# Fitting a minibinder to a putative reductase

How does a small protein grip a surface made mostly of charged and polar side chains? This site on a putative reductase from Pseudomonadota offers arginines, lysines, serines, asparagines and an aspartate. Water already suits these groups well, so a binder must compensate for the water it displaces.

Target sequence: MNIILYGINNCDSVKKARQWLAAQAIEHQFIDFKKQAPDENLIRQWLEQIELAQVLNKRSSTWRGLSIEEQAQAETTSGAIALMMQYPNLIKRPLLQHAGGIALGFDAALYTQLFCE

Starting minibinder, 87 residues: QSEEERREDRLKARLREFLRRAGYYAARGDRERVEREVERFARWLRRRGYSPEELEDAAVSIEDNLPGGRLTDSQFYAYLRLLERLQ

Here is the predicted structure of the unmutated complex.
């Protein structure tokens, strides 16, 4: 029932998602990772519904800038969670939590399917 | 639009220009010109008080909308040179 959008306030894709939701008069709670990084329990709750490889953004400049040792931490789930807590920019954004599950990234066609169909 | 959002938008715009120019030189192997672009942008950032964290946030903010959803290898090289210069 509650719609929660996670991300970083200055991110273009998060802004697009929030603007789309507002244009549809869809209320949501926004949680900004830069104000508070996600804790382990929250990330593990996401991973009950989505794969680690989907949420850990290895395409990001943040991931690419990590040392070999830091990148190796992500070879375990616990290590990957620790990295995402330390570097929230590694988390694919926006992360939309809704009644039907979790969606990653903003796609207007997907959002239309989720909320308008 | 708040002044903080304007400040962020200015950084994003300047970062896109840096990536275009320095990425071009990096792709050609022109490391001297890459370093000149790095020095120009680092000076611009320091003069306006932007932190390395703000730069990193700007990079992740724009990269999702780039072709391929990431910086090219040449752009990333230039970006790393910039981060190193800001230490």
């Amino acid at each position: 029932m509650n719609i929660i959008l996670y991300g970083i306030n200055n991110c273009d894709s998060v802004k697009k998602a929030r603007q789309w939701l507002a244009a549809q008069a869809i209320e949501h709670q926004f949680i900004d990772f830069k104000k508070q990084a996600p804790d382990e329990n929250l990330i593990r709750q996401w991973l009950e519904q989505i794969e680690l490889a989907q949420v850990l953004n290895k395409r990001s400049s943040t991931w690419r800038g990590l040392s070999i040792e830091e990148q190796a931490q992500a070879e375990t789930t616990s290590g990957a969670i620790a990295l995402m807590m330390q570097y929230p920019n590694l988390i694919k954004r926006p992360l939309l939590q809704h009644a039907g599950g979790i969606a990653l990234g903003f796609d207007a066609a997907l959002y239309t399917q989720l909320f308008c169909e | 639009q708040s002044e903080e959002e304007r400040r962020e938008d200015r950084l994003k715009a300047r970062l896109r220009e840096f990536l275009r120019r320095a990425g071009y030189y990096a792709a050609r192997g022109d490391r001297e010109r890459v370093e000149r672009e790095v020095e120009r942008f680092a000076r611009w950032l320091r003069r306006r008080g932007y932190s390395p964290e703000e730069l990193e946030d700007a990079a992740v903010s724009i990269e999702d909308n780039l072709p391929g959803g990431r910086l090219t290898d040449s752009q990333f090289y230039a970006y790393l040179r910039l981060l190193e210069r800001l230490q």

All structures and binding outcomes here come from computation, not measurement. Each mutant is compared with the parent, meaning the best design so far.

## E63D

Can you tell me what E63D does to predicted affinity? It lowers it sharply. In helix 3, the binder's Glu63 rests against target Ser60 and hydrogen-bonds to both the backbone and side chain of target Ser61. Aspartate keeps only the backbone bond, probably because it is one carbon shorter. New contacts at binder Asp64 and Asn65 do not compensate.

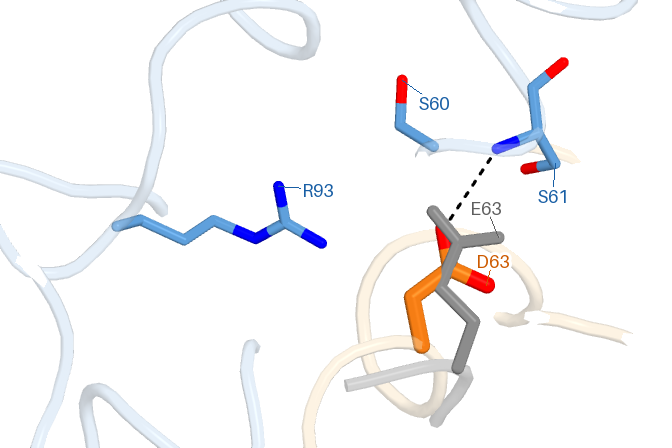
E63D beside target Ser60, Ser61 and Arg93, with the old side chain gray, the new one orange and target residues blue. Throughout, dashed lines are the polar contacts of just the one model drawn; a bond that most other predictions lack is treated as absent in the text.

## R70M

Is it correct to say that R70M outperforms the parent in predicted binding? Yes, it does. The binder's loop residue Arg70 sits near two like charges, target Arg59 and Arg64. Methionine packs against both, plausibly replacing repulsion with nonpolar contact. This mutant becomes the parent.

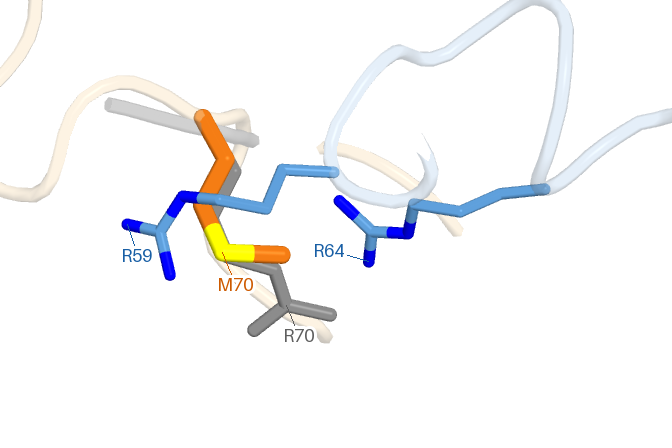
R70M with target Arg59 and Arg64.

## Y79Q

If I introduce Y79Q, does predicted binding go down? Yes, it drops. At this position in binder helix 4, both tyrosine and glutamine only graze target Ser61, so the local contacts explain little. Elsewhere, binder Asp57 loses its hydrogen bond to target Asn89, which may contribute.

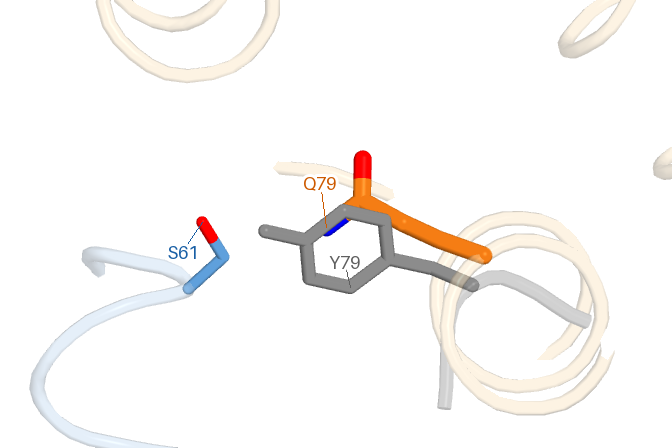
Y79Q beside target Ser61.

## M70Y

Is M70Y expected to bind worse than the parent? Yes, it is. The binder's Met70 lies against target Arg59 and Arg64, whereas tyrosine contacts only Arg59. A flexible chain seems to fit this pair better than a rigid ring.

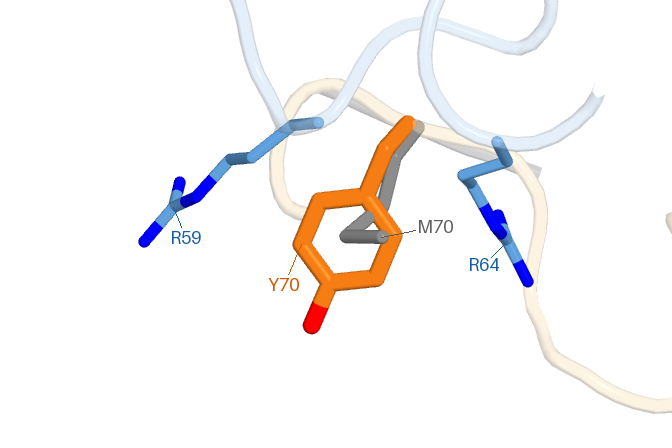
M70Y with target Arg59 and Arg64.

## V60Y

Does V60Y improve predicted binding? No, it makes it worse. Val60, in binder helix 3, packs against target Asn89 and Arg93, with a backbone hydrogen bond to Arg93. Tyrosine adds packing against target Cys11 and Ser60, and hydrogen-bonds to target Asn57 and the backbones of Ile91 and Arg93. The extra contacts do not explain the decline, though the ring may crowd the site.

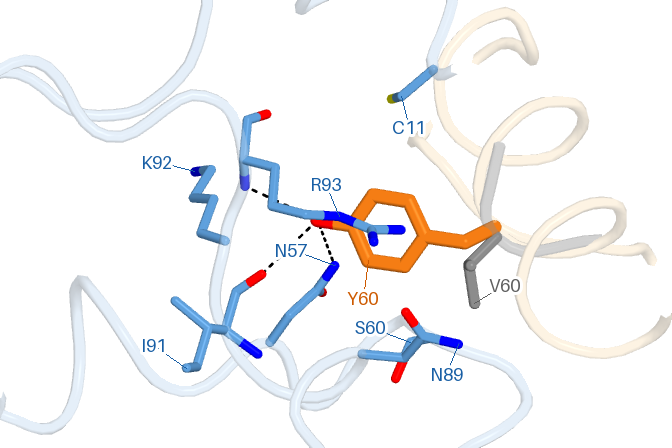
V60Y among target Cys11, Asn57, Ser60, Asn89, Ile91, Lys92 and Arg93.

## A59H

What does A59H do to modelled affinity? It lowers it greatly. Ala59, in binder helix 3, only brushes target Ser61, while histidine packs against it and forms a hydrogen bond. Binder Glu56 replaces Asp57 in bonding to target Asn89, and binder Asn65 loses its bond to target Lys16. These shifts suggest that the added bulk disturbs how the helix sits.

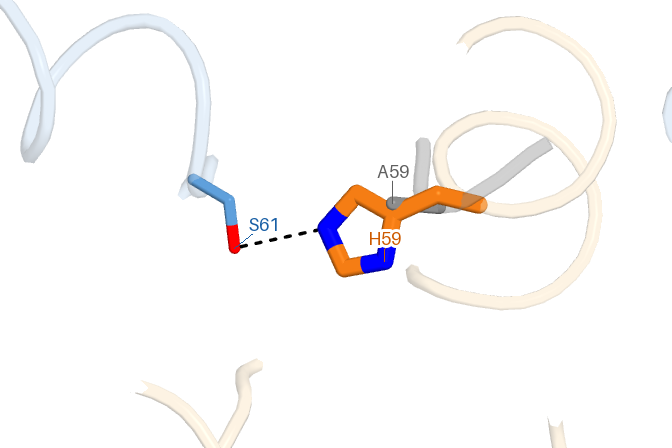
A59H beside target Ser61.

## N65F

Is it correct that N65F beats the parent in predicted binding? No, the two are on par. Asn65, in binder helix 3, hydrogen-bonds to target Asp12 and Lys16. Phenylalanine instead packs against both and against target Ser13, apparently an even trade. The parent keeps asparagine.

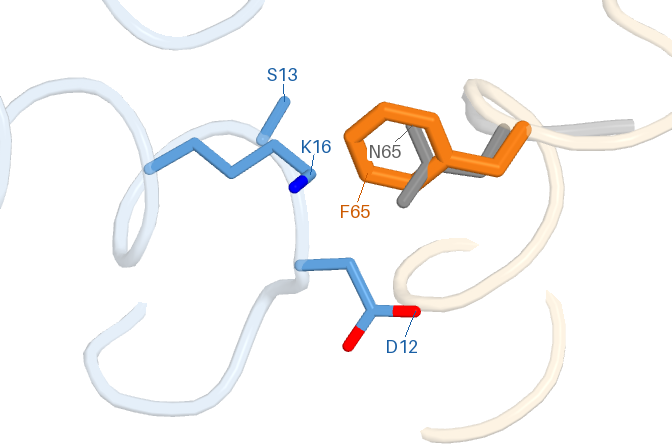
N65F with target Asp12, Ser13 and Lys16.

## A59K

So if I introduce A59K, does computed binding go down? Yes, steeply. The binder's Ala59 sits just within reach of target Ser61, but the lysine mutant cannot be placed reliably, so its contacts are unknown. Together with histidine, it suggests there is little room here.

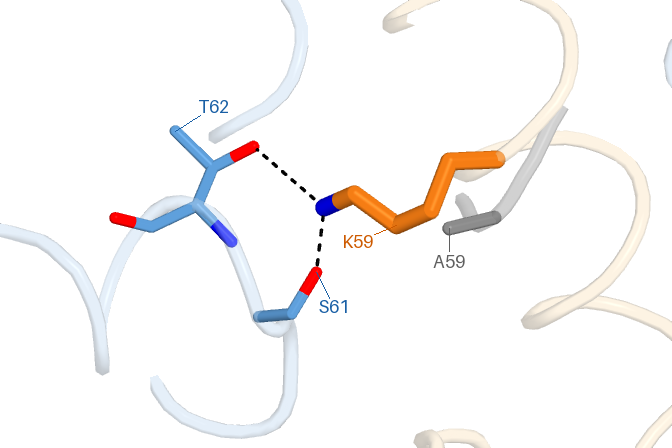
A59K near target Ser61 and Thr62.

## K12L

Is the design a worse binder after K12L? Yes, it is predicted to be. Lys12, in binder helix 1, forms a salt bridge with target Asp12 and a hydrogen bond to the backbone of target Asn10. Leucine merely grazes Asn10, and binder Arg16, Val60 and Ser61 also lose polar contacts. These losses seem to outweigh any relief from repulsion by target Lys15.

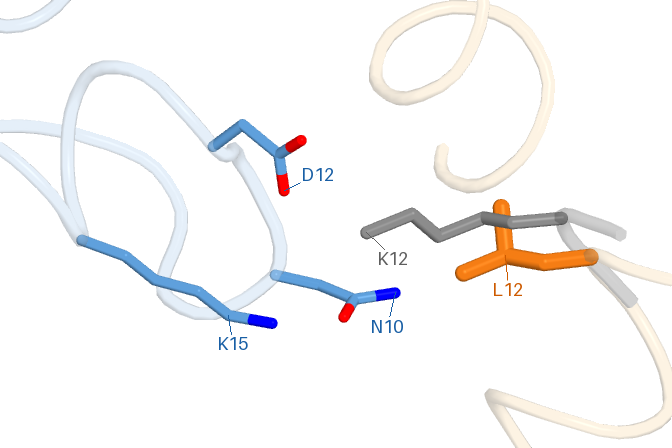
K12L with target Asn10, Asp12 and Lys15.

## K12T

Does K12T improve modelled binding? No, it weakens it. Threonine also gives up the lysine's salt bridge and hydrogen bond, scarcely reaching target Asn10. Binder Ser61 switches its hydrogen bond from the backbone of target Asp12 to that of Asn10. With both leucine and threonine falling short, length and positive charge probably matter here.

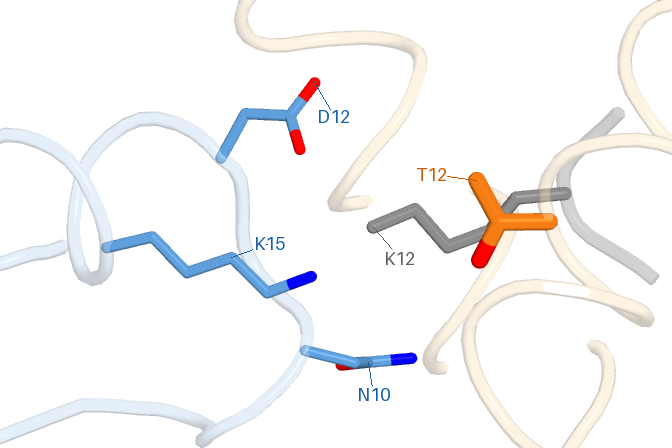
K12T with target Asn10, Asp12 and Lys15.

## S61D

Can you tell me what S61D does to predicted affinity? It raises it. The binder's Ser61, in helix 3, shares a backbone-to-backbone hydrogen bond with target Asp12. Aspartate also bonds to that backbone and packs against target Cys11 and Asp12, while binder Glu5 gains contact with target Asn10. The closer fit apparently outweighs the neighboring negative charge of Asp12 and hydrogen bonds lost at binder Val60, Asp64 and Asn65. This mutant, which also carries R70M, becomes the parent.

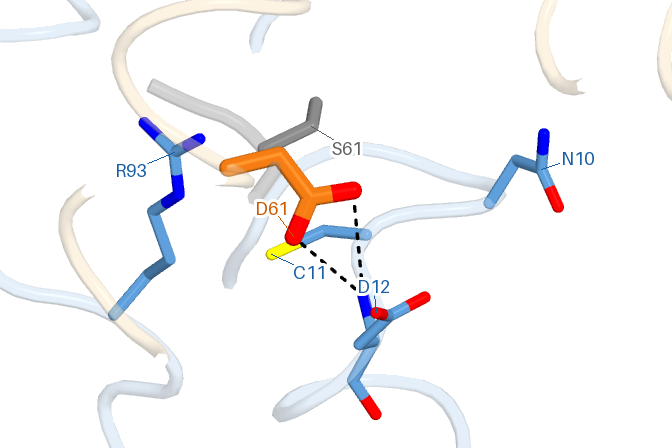
S61D among target Asn10, Cys11, Asp12 and Arg93.

## D64E

Is it correct to expect D64E to bind better than the parent? No, the predictions are about level. Either acid in binder helix 3 forms a salt bridge with target Arg93. Glutamate adds a hydrogen bond to target Ser13, while target Asp12 gains a bond from binder Asn65 and loses its salt bridge to binder Arg16. The changes may cancel, and Asp64 stays.

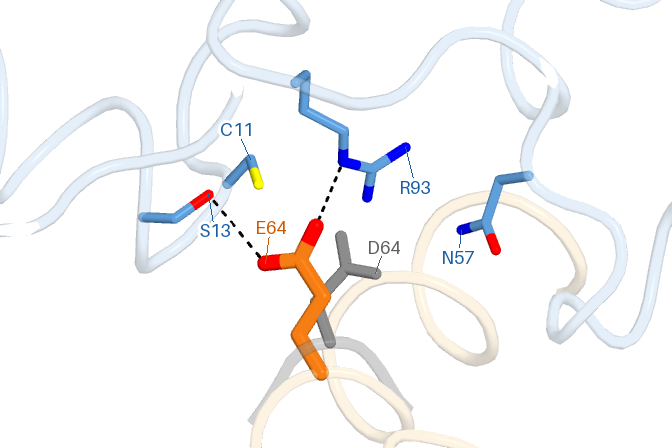
D64E with target Cys11, Ser13, Asn57 and Arg93.

## W44Y

If I introduce W44Y, does predicted binding fall? No, it holds roughly steady. Neither aromatic residue at this position in binder helix 2 makes lasting contact with the target, which probably explains the tolerance. The parent keeps tryptophan.

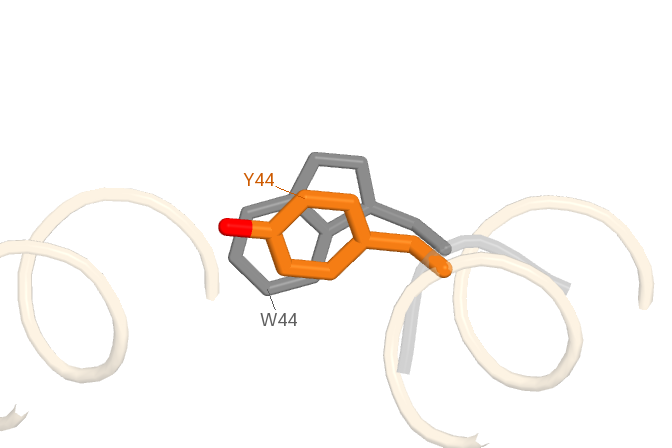
W44Y, with no target residue near enough to show.

## F76I

Is F76I a worse binder than the parent? Yes, it is predicted to be far worse. Phe76, in binder helix 4, lies against target Ser61 and Arg64. Isoleucine touches both too, but binder Met70 loses its packing against Arg64. The flat ring may support this patch in a way that a branched chain cannot.

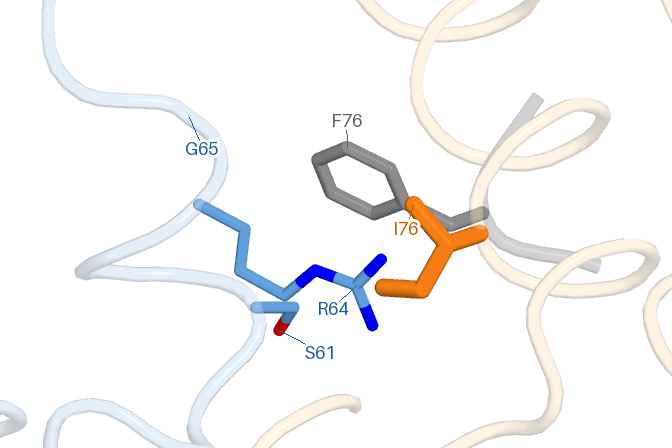
F76I with target Ser61, Arg64 and Gly65.

## F76D

Does F76D improve computed binding? No, it makes it much worse. Aspartate trades the ring's packing for a salt bridge with target Arg64, and binder Met70, Leu71 and Asp73 all lose their contacts with that arginine. New contacts between binder Glu56 and target Thr62 do not make up the difference. Again, the ring appears to organize its neighbors.

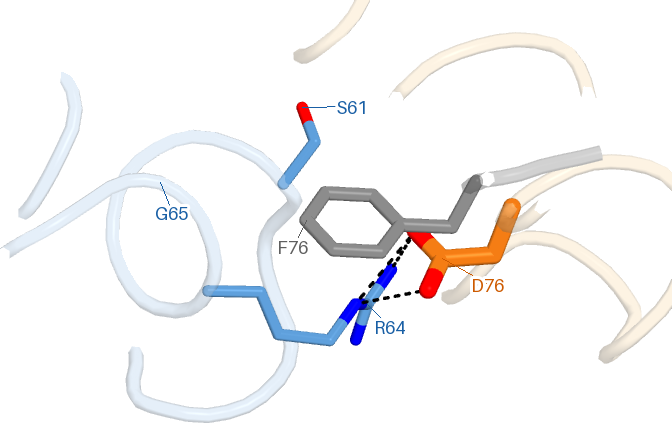
F76D with target Ser61, Arg64 and Gly65.

## Y79A

What does Y79A do to expected affinity? It lowers it. In this parent, the binder's Tyr79 packs against target Ser61, whereas alanine makes no persistent contact. Since glutamine also does worse, the ring may help by covering the serine or by supporting helix 4.

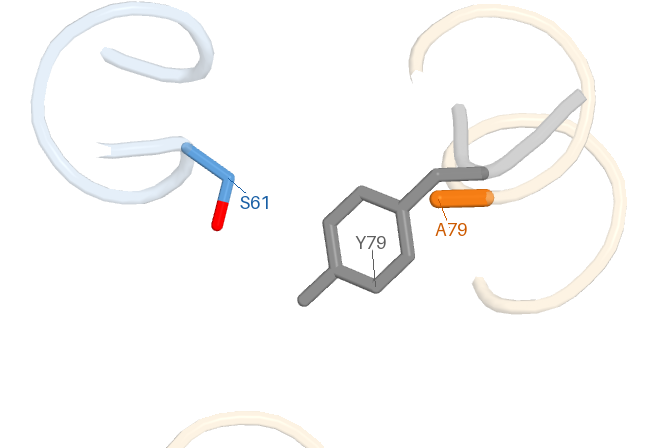
Y79A beside target Ser61.

## E63K

Is it correct that E63K outperforms the parent in modelled binding? No, it underperforms by a wide margin. The binder's Glu63 packs against target Ser60 and Ser61 and hydrogen-bonds twice to the latter. The mutant gives no trustworthy bound structure, but lysine's side chain cannot accept those bonds and may be repelled by target Arg59.

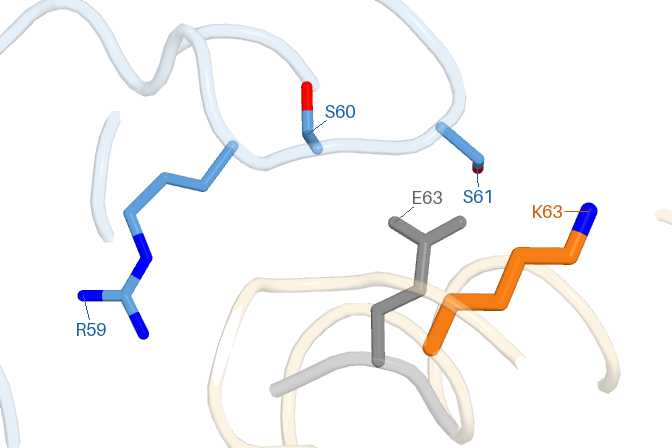
E63K near target Arg59, Ser60 and Ser61.

## G68S

So if I introduce G68S, does predicted binding go down? No, it stays about the same. The binder's loop residue Gly68 hydrogen-bonds to target Arg59 through its backbone. Serine keeps that bond and adds no contact, and the parent is unchanged.

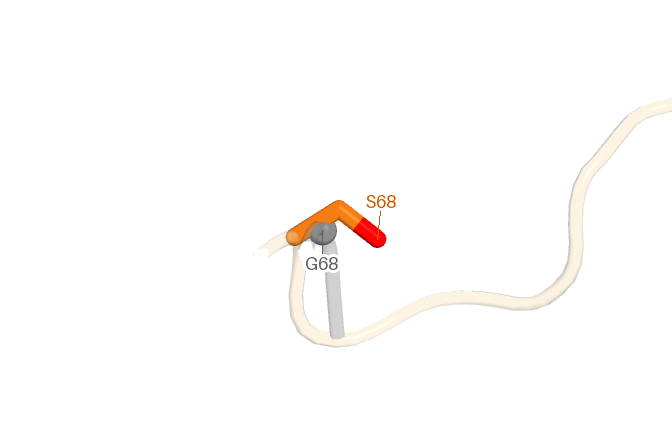
G68S, with no target residue close enough to draw.

## G68E

Is the design a worse binder after G68E? No, its predicted binding is similar to the parent's. The backbone bond to target Arg59 persists, and glutamate forms no salt bridge. The side chain seems to matter little here, and glycine stays.

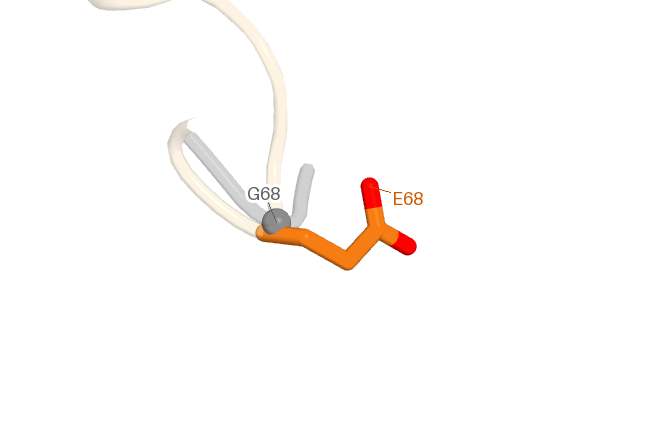
G68E, shown without target residues.

## The resulting design

The best design carries R70M and S61D. It is predicted to bind better than the starting design, and its interface is modelled with confidence.

Final sequence: QSEEERREDRLKARLREFLRRAGYYAARGDRERVEREVERFARWLRRRGYSPEELEDAAVDIEDNLPGGMLTDSQFYAYLRLLERLQ

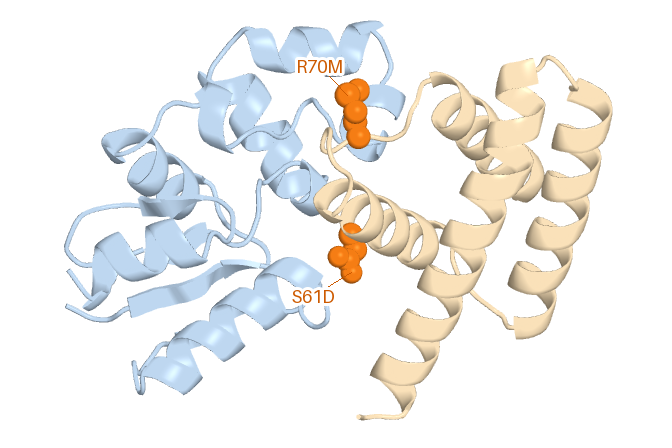
The whole final complex, with the target pale blue, the binder pale orange and the side chains changed by R70M and S61D as orange spheres.

## What this target wants from a binder

Around target Arg59 and Arg64, the predictions favor well-shaped nonpolar side chains: flexible methionine at binder position 70 and phenylalanine at 76, alongside the salt bridge from binder Asp73. Facing target Ser61, they favor a binder with glutamate's reach at 63, a small alanine at 59 and tyrosine at 79.

Along the target loop from Asn10 to Asp12, the preferred binder residues are Lys12 and Asp61. Near target Arg93, compact valine is favored over tyrosine at binder position 60, and either acid serves at 64. Binder positions 44, 65 and 68 tolerate the mutations tried.

The predictions argue most strongly against enlarging binder Ala59, shortening Glu63 or reversing its charge, and replacing the Phe76 ring. They also disfavor arginine or tyrosine at 70 and the loss of Lys12 or Tyr79. Extra contacts alone are a poor guide, since a new hydrogen bond or salt bridge can come at the expense of neighboring ones.